# Exploring an antibody interface on a phage tail assembly protein

The surface our binder covers on this phage tail assembly protein from Pseudomonadota combines short helical stretches with the loop that ends the chain. It offers leucines, prolines and a phenylalanine, with polar side chains and backbone groups scattered among them.

Target sequence: MTKPIKQIASVTLEAPVIRGEQTIEVVELRRPQAGELRGLSLSDLLNMEVTAVIKLLPRISTPALLEQEVAALEPQDLVSIAAEIAGFLLPKSALEAGFQTA

The binder is an antibody Fv, starting from these heavy and light variable domains: VH: DVKLQESGGGSVKLGGSLKLSCVVSGFTFRFKTMSWVRQTPEKRLELVAVINHDGDKKYYPDNVKGRFTISRDNAENTLYLQMSSLKSEDTALYYCARSRGPFTATDYWGQGTSVTVSS VL: DIQLTQSPASLAVSLGQRATISCRASQSITYLGLDFLHWYQHKPGQPPKLLIKYANELESGVPARFSGSGSGTDFTLNIHPVEEEDTATYYCQHSLYLPFTFGGGTKLEIK

A model of the two together, with the target as the first chain:
Amino acid sequence: MTKPIKQIASVTLEAPVIRGEQTIEVVELRRPQAGELRGLSLSDLLNMEVTAVIKLLPRISTPALLEQEVAALEPQDLVSIAAEIAGFLLPKSALEAGFQTA
Amino acid sequence: DVKLQESGGGSVKLGGSLKLSCVVSGFTFRFKTMSWVRQTPEKRLELVAVINHDGDKKYYPDNVKGRFTISRDNAENTLYLQMSSLKSEDTALYYCARSRGPFTATDYWGQGTSVTVSS
Amino acid sequence: DIQLTQSPASLAVSLGQRATISCRASQSITYLGLDFLHWYQHKPGQPPKLLIKYANELESGVPARFSGSGSGTDFTLNIHPVEEEDTATYYCQHSLYLPFTFGGGTKLEIK
Repeated sequence: MTKPIKQIASVTLEAPVIRGEQTIEVVELRRPQAGELRGLSLSDLLNMEVTAVIKLLPRISTPALLEQEVAALEPQDLVSIAAEIAGFLLPKSALEAGFQTA
Repeated sequence: DVKLQESGGGSVKLGGSLKLSCVVSGFTFRFKTMSWVRQTPEKRLELVAVINHDGDKKYYPDNVKGRFTISRDNAENTLYLQMSSLKSEDTALYYCARSRGPFTATDYWGQGTSVTVSS
Repeated sequence: DIQLTQSPASLAVSLGQRATISCRASQSITYLGLDFLHWYQHKPGQPPKLLIKYANELESGVPARFSGSGSGTDFTLNIHPVEEEDTATYYCQHSLYLPFTFGGGTKLEIK
């Protein structure tokens, strides 16, 4: 049996997002649909361009983050999120043939 | 200014071992995918190893798998390549290389460190 | 593994003219409309330098006389007008499926 396509990824934030009395420590990301990529370039997302990630993340995150919250994420959290997004965008065969867990 | 400085190259006998280092500056090392690329005496470029930003994913092509280990120390801004069971075809100029993520272009290269494997 | 075949292996071009370098992949490196083909310049005594990413995206700081085109399996690097500082070996590389491989290189000389 082929493995199911990954639909959801979770990122635990090094620096949680504080929203009033709410604390967001884990952000779930879902695989973007074509409409959610509107106005964004694949190359920008693969290169982890901050502006592209800031625009995409509110569309695919649970809880849904605001652009200003994404813009204020610690850089290491942004890199972790962007890496998961890149994993959603590439063909399964490119990912499975590639990297091995250290 | 982005700088990648390789070291540790030299001459080694067949079957020997050698450890290469690459010290970086001018960018946030822990955010970048790193690789080793070698240039053979015939001037061909070959990927040798890749390591992701936090070091938990690595890739080796078949011709070095099991003999070479890529690693990184993000606190010391240093990339490593441990080479063992060296063969004559491993003779090359070894480049430290940076990219923004997996599957992206290599945007900065070092000047390389030379490895010669002799019988 | 995907093989990249560059042609010609070397060329000499008069100052101010056009240099055209070809890279052919053994299978398509296009995915979702993006071409995972990159071009590098390697001058003697210097590290390699990225010129073009994703077939046609010029890297920041690279002069506009460099351009790339192509899709699927056939790609081209153009240099126009050629200047004396362009003496170098040029390599293509793909980054879609591991291992990422390089072309054999094209040596450009200015007459």

Binder residues carry the prefix H: for heavy or L: for light, and target residues have none. Numbering runs sequentially along each chain rather than following an antibody scheme. Every structure and binding outcome here is a computer prediction, not a measurement. Each design is built on the best design so far and compared with it.

## Design 1

Problem: What's the verdict on L to Y at position L:96, in CDR-L3?

Solution: Neutral, with predicted binding unchanged. Tyrosine rests against P91 just as leucine does, so the larger ring finds no new partner. Elsewhere, L:Y31 gains L89 while H:F31 loses Q76. We keep the starting design.

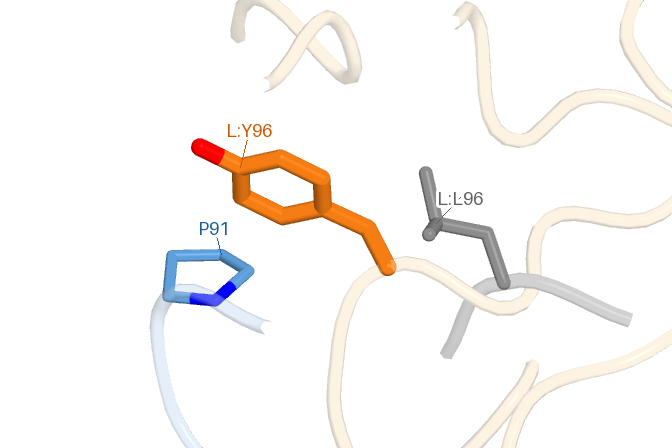
L to Y at L:96 beside P91, with the old side chain gray, the new one orange and target residues blue. Throughout, dashed lines are the polar contacts of just the one model drawn; the description keeps to bonds found in a majority of the models.

## Design 2

Problem: Does P to N at position H:102, in CDR-H3, strengthen or weaken the complex?

Solution: It does neither in the model. Proline and the more polar asparagine both lie against F99, so this contact does not seem to require the proline ring. Proline stays.

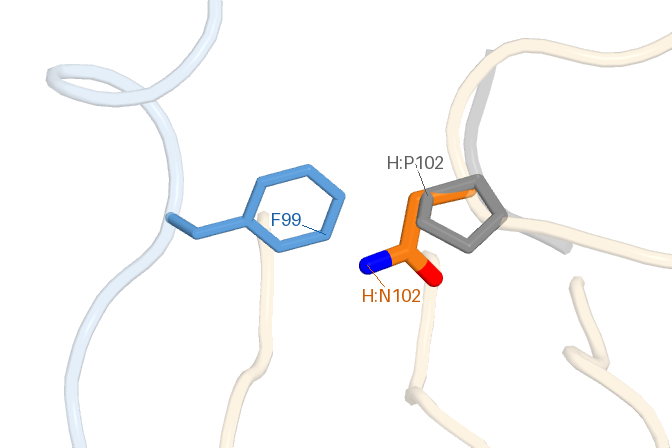
P to N at H:102, with target F99.

## Design 3

Problem: How would Y to H at position L:31, in CDR-L1, change engagement with the target?

Solution: It strengthens predicted engagement. Histidine preserves tyrosine's contacts with L90 and P91 and adds a hydrogen bond to the L89 backbone. Its shorter side chain probably places a ring nitrogen where tyrosine's hydroxyl would overshoot. This becomes the best design so far.

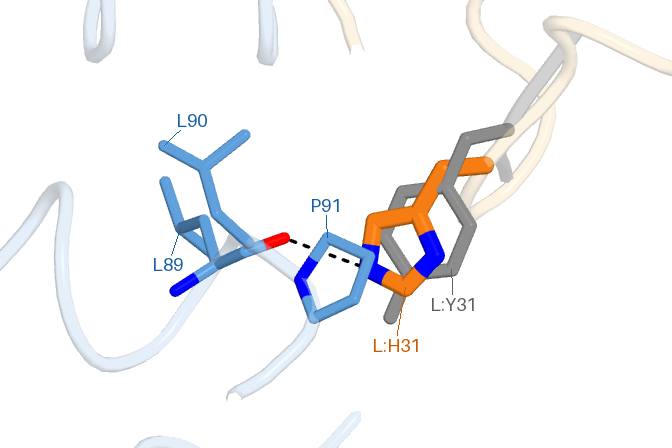
Y to H at L:31, with target L89, L90 and P91.

## Design 4

Problem: Is F to L at position L:36, in CDR-L1, an improvement?

Solution: No, it's predicted to be on par. Phenylalanine covers L46 and L90, whereas leucine only grazes L46, and L:Y97 also loses P91. A new hydrogen bond from L:Y54 to N47 may compensate. We keep phenylalanine.

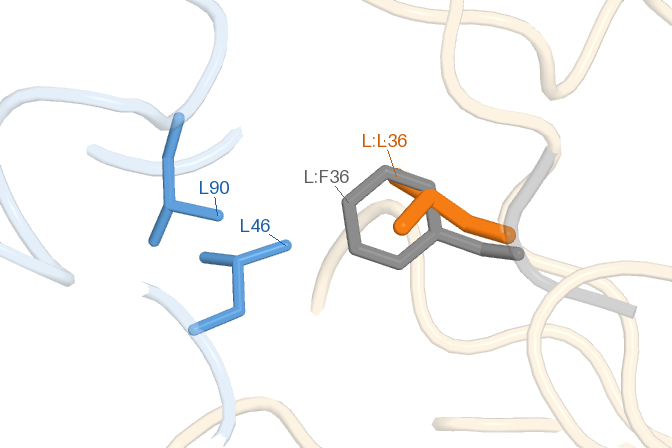
F to L at L:36, with target L46 and L90.

## Design 5

Problem: What would you expect from F to H at position H:31, in CDR-H1?

Solution: Expect roughly unchanged binding. Phenylalanine sits against P75, Q76 and V79. Histidine holds on to P75 and V79 and hydrogen-bonds to Q76, which H:R30 now touches too. The polar gain may simply offset a smaller hydrophobic surface, and we leave it behind.

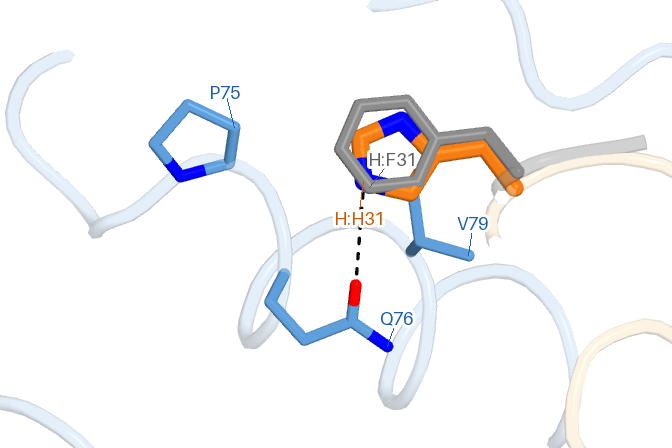
F to H at H:31, with target P75, Q76 and V79.

## Design 6

Problem: How does predicted affinity compare after R to P at position H:100, in CDR-H3, together with Y to G at position L:97, in CDR-L3?

Solution: It closely matches the best design so far. Proline retains arginine's contact with N47 but gives up its salt bridge to E49. Glycine strips away a ring that meets P91 and A94, leaving only a faint touch on A94, while L:Y54 gains L46. A tie can hide opposing effects, and the pair is not adopted.

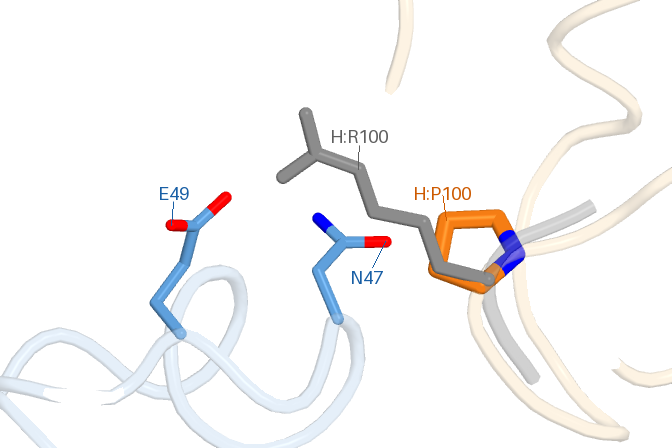
R to P at H:100, with target N47 and E49.

## Design 7

Problem: What's the verdict on R to P at position H:100 alone?

Solution: Favourable: predicted binding improves. Again the N47 contact survives and the E49 salt bridge disappears, so the contacts don't explain the gain. Proline restricts the backbone and may steady CDR-H3 in a useful shape, while exposed salt bridges are often worth little.

We carry H:P100 forward. The comparison with design 6 also suggests that removing the L:Y97 ring cancels this benefit.

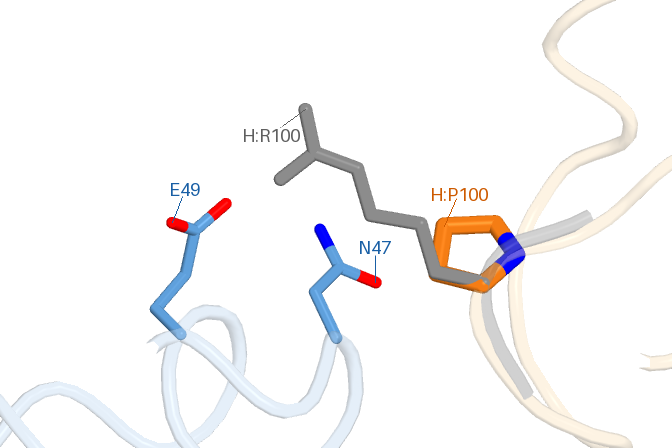
R to P at H:100, shown with N47 and E49 of the target.

## Design 8

Problem: Does T to I at position H:104, in CDR-H3, strengthen or weaken the complex?

Solution: It weakens the modelled complex. Both residues contact L46 and N47, so no lost partner accounts for the drop. Isoleucine is larger and lacks a hydroxyl, which may suit the polar N47 less well. Threonine stays.

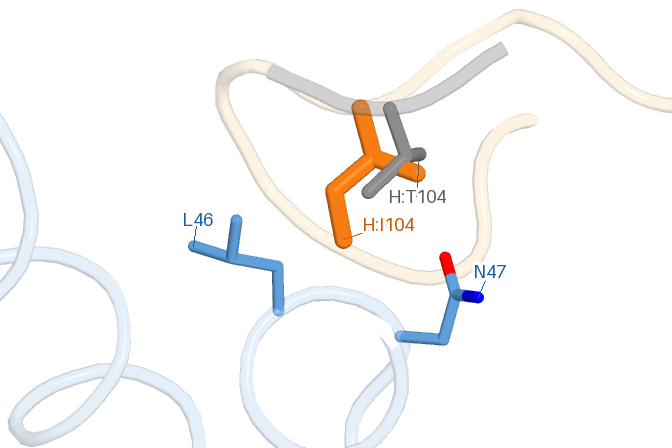
T to I at H:104, with target L46 and N47.

## Design 9

Problem: How would Y to Q at position H:59, in CDR-H2, plus P to S at position H:100 change engagement?

Solution: They weaken predicted engagement sharply. Tyrosine lies against F99, but glutamine merely brushes G98 and F99. Serine still meets N47, though without proline's rigidity. Lost aromatic packing, a looser loop or both could be responsible, and we take neither substitution.

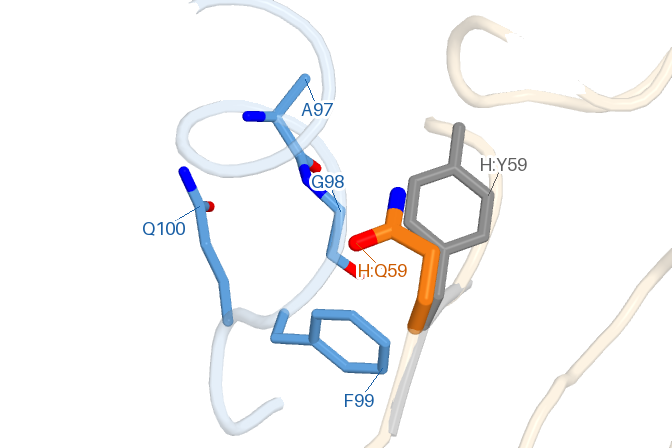
Y to Q at H:59, with target A97, G98, F99 and Q100.

## Design 10

Problem: Is P to L at position H:102 with A to Q at position H:105, both in CDR-H3, an improvement?

Solution: Yes, a large predicted improvement. Leucine takes over proline's contact with F99, offering the ring a larger hydrophobic partner. Alanine makes no consistent contact, whereas the longer glutamine hydrogen-bonds to N47.

The surroundings adjust too. L:Y54 also hydrogen-bonds to N47, H:F103 reaches A94 and framework residue H:Y60 meets Q100, while H:V50 leaves F99 and L:L98 leaves G98. Both substitutions go forward, though we cannot divide the credit between them.

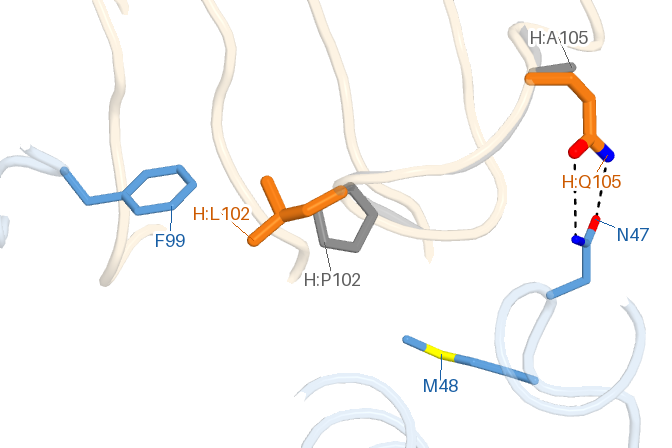
P to L at H:102 and A to Q at H:105, with target N47, M48 and F99.

## Design 11

Problem: What would you expect from L to Y at position L:96 on this updated binder?

Solution: Expect about the same binding. Either side chain meets P91. The L:H31 hydrogen bond moves from the backbone of L89 to that of L90, while L:L32 loses L42 and L:Y97 loses P91. The rearrangement brings no net benefit, so leucine stays.

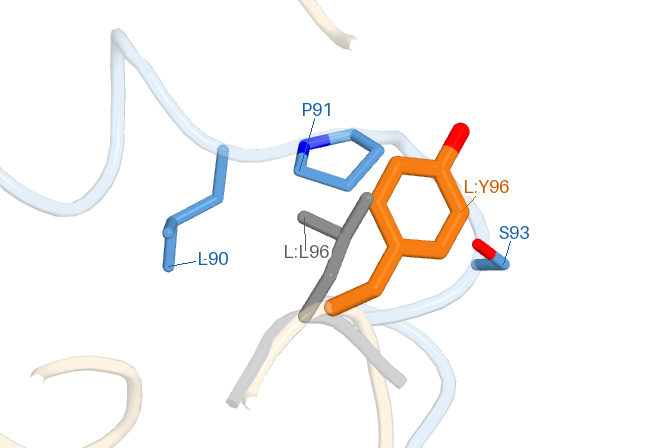
L to Y at L:96, with target L90, P91 and S93.

## Design 12

Problem: How does predicted affinity compare after G to K at position H:55, in CDR-H2?

Solution: It is a close match. Glycine and lysine alike scarcely reach A102, the target's last residue, so the added charge appears to have no partner. We keep glycine.

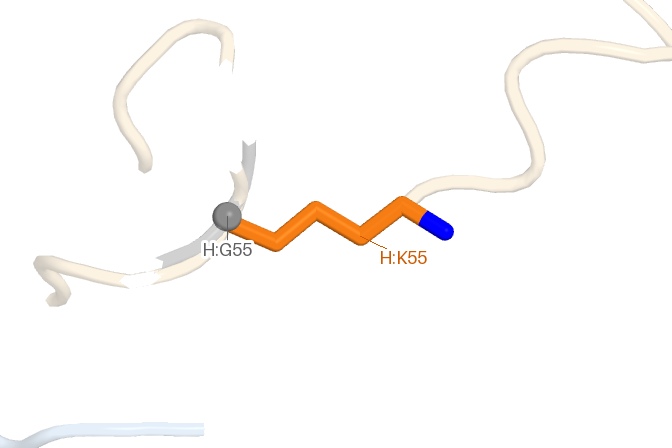
G to K at H:55, with no target residue near enough to be drawn.

## Design 13

Problem: What's the verdict on L to F at position L:98, in CDR-L3?

Solution: Neutral, with no predicted change in binding. Both side chains nestle against A97 and F99, although L:L32 loses L42 in the variant. Either hydrophobic residue seems adequate here, and leucine remains.

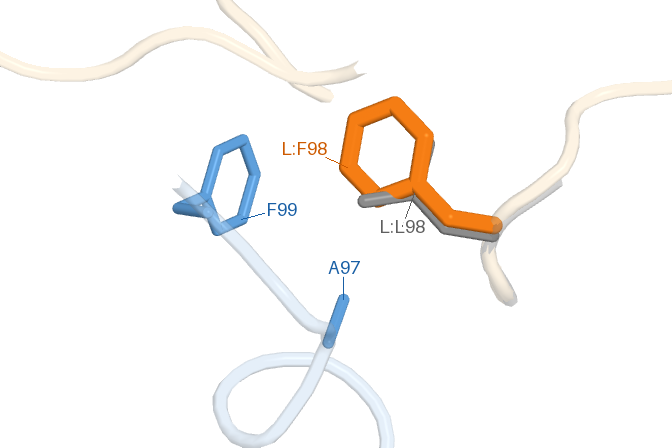
L to F at L:98, with target A97 and F99.

## Design 14

Problem: Does G to F at position H:101, in CDR-H3, strengthen or weaken the complex?

Solution: It greatly weakens the predicted complex. Glycine only skims L46 and M48, while phenylalanine reaches M48, V79 and A83. But H:L102 shifts from F99 to A86, H:Y60 loses Q100 and H:F31 loses Q76.

The ring probably pushes the loop out of position, or the backbone may need glycine's freedom. New hydrophobic contacts can cost more than they bring, and glycine stays.

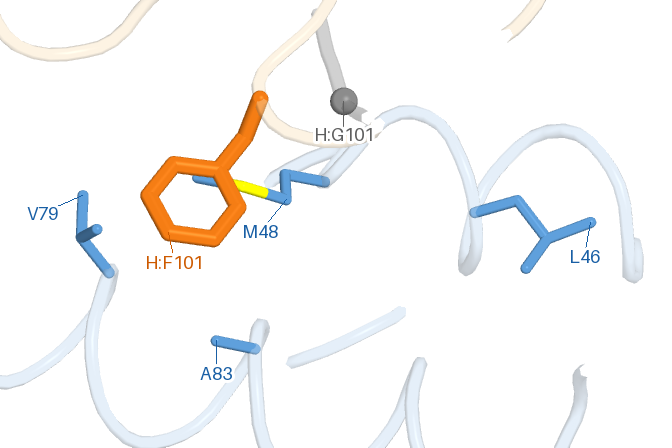
G to F at H:101, with target L46, M48, V79 and A83.

## Design 15

Problem: How would D to S at position H:56, in CDR-H2, plus L to Y at position L:96 change engagement?

Solution: They leave predicted engagement unchanged. Serine, like aspartate, only brushes Q100, T101 and A102. Tyrosine keeps the P91 contact, the light-chain shifts of design 11 recur, and L:Y54 settles against N47. Since tyrosine alone is neutral, the charge at H:56 seems to matter little. Neither substitution is kept.

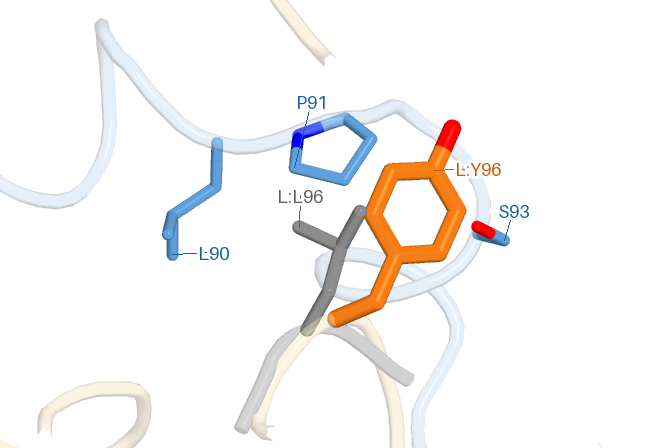
L to Y at L:96, shown with L90, P91 and S93 of the target.

## Design 16

Problem: Is H to Y at position L:31 with Y to K at position L:97 an improvement?

Solution: No, it's a predicted step backward. Tyrosine at L:31 still meets L90 and P91 but forfeits the L89 backbone hydrogen bond, and L:L32 loses L89. Lysine hardly reaches S93 and A94, replacing a ring that covers both along with P91. Designs 3, 6 and 7 suggest that each change could contribute. We keep neither.

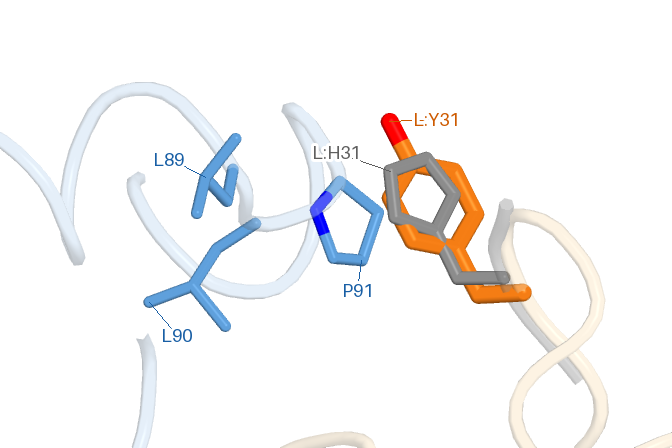
H to Y at L:31, with target L89, L90 and P91.

## Design 17

Problem: What would you expect from F to L at position H:31?

Solution: Expect little change in binding. Leucine covers P75, Q76 and V79 as phenylalanine does, though L:L32 loses L89 and L:Y54 loses L46. Alongside design 5, this suggests a tolerant position. Phenylalanine stays.

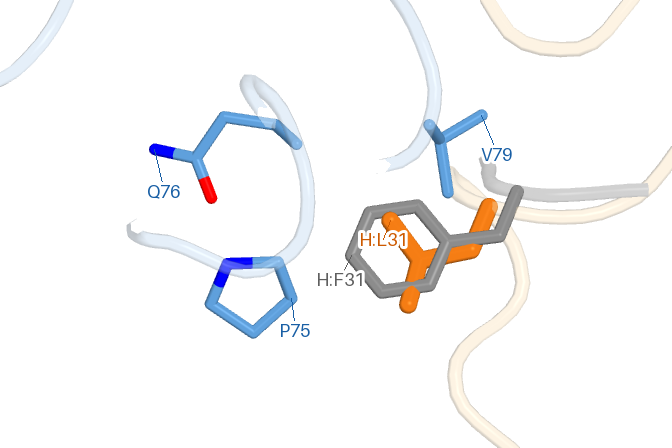
F to L at H:31, with target P75, Q76 and V79.

## What this target wants from a binder

The best design overall is design 10, predicted to bind far better than the start and with a confidently modelled interface. It carries Y to H at L:31, R to P at H:100, P to L at H:102 and A to Q at H:105.

Final sequences: VH: DVKLQESGGGSVKLGGSLKLSCVVSGFTFRFKTMSWVRQTPEKRLELVAVINHDGDKKYYPDNVKGRFTISRDNAENTLYLQMSSLKSEDTALYYCARSPGLFTQTDYWGQGTSVTVSS VL: DIQLTQSPASLAVSLGQRATISCRASQSITHLGLDFLHWYQHKPGQPPKLLIKYANELESGVPARFSGSGSGTDFTLNIHPVEEEDTATYYCQHSLYLPFTFGGGTKLEIK

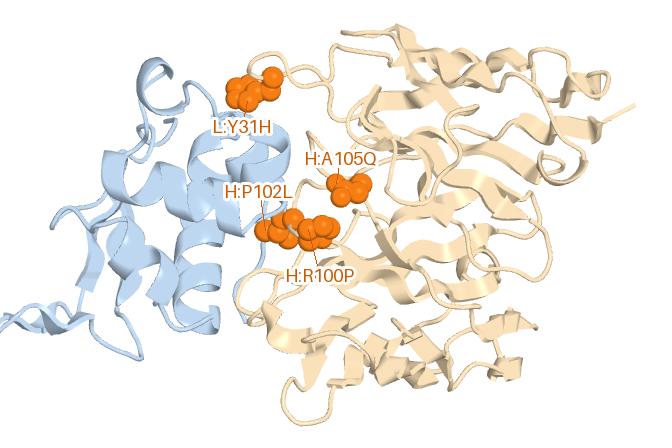
The final complex, with the target pale blue, the binder pale orange and side chains that differ from the start as orange spheres.

The predictions favor aromatic and aliphatic side chains around F99, supplied by H:Y59, H:L102, H:F103 and L:L98. Around N47 they favor polar partners, namely H:T104, H:Q105 and L:Y54, with proline at H:100. The support for H:L102 and H:Q105 comes from the pair together. Along L89 to A94, they favor histidine at L:31 for its backbone hydrogen bond and tyrosine at L:97 for its broad contact.

Positions H:31, H:55, H:56, L:36, L:96 and L:98 tolerate the substitutions tried without a predicted gain. The models argue against a bulky ring in place of H:G101, isoleucine at H:104, removing the L:Y97 ring, and giving up H:Y59 and H:P100 together.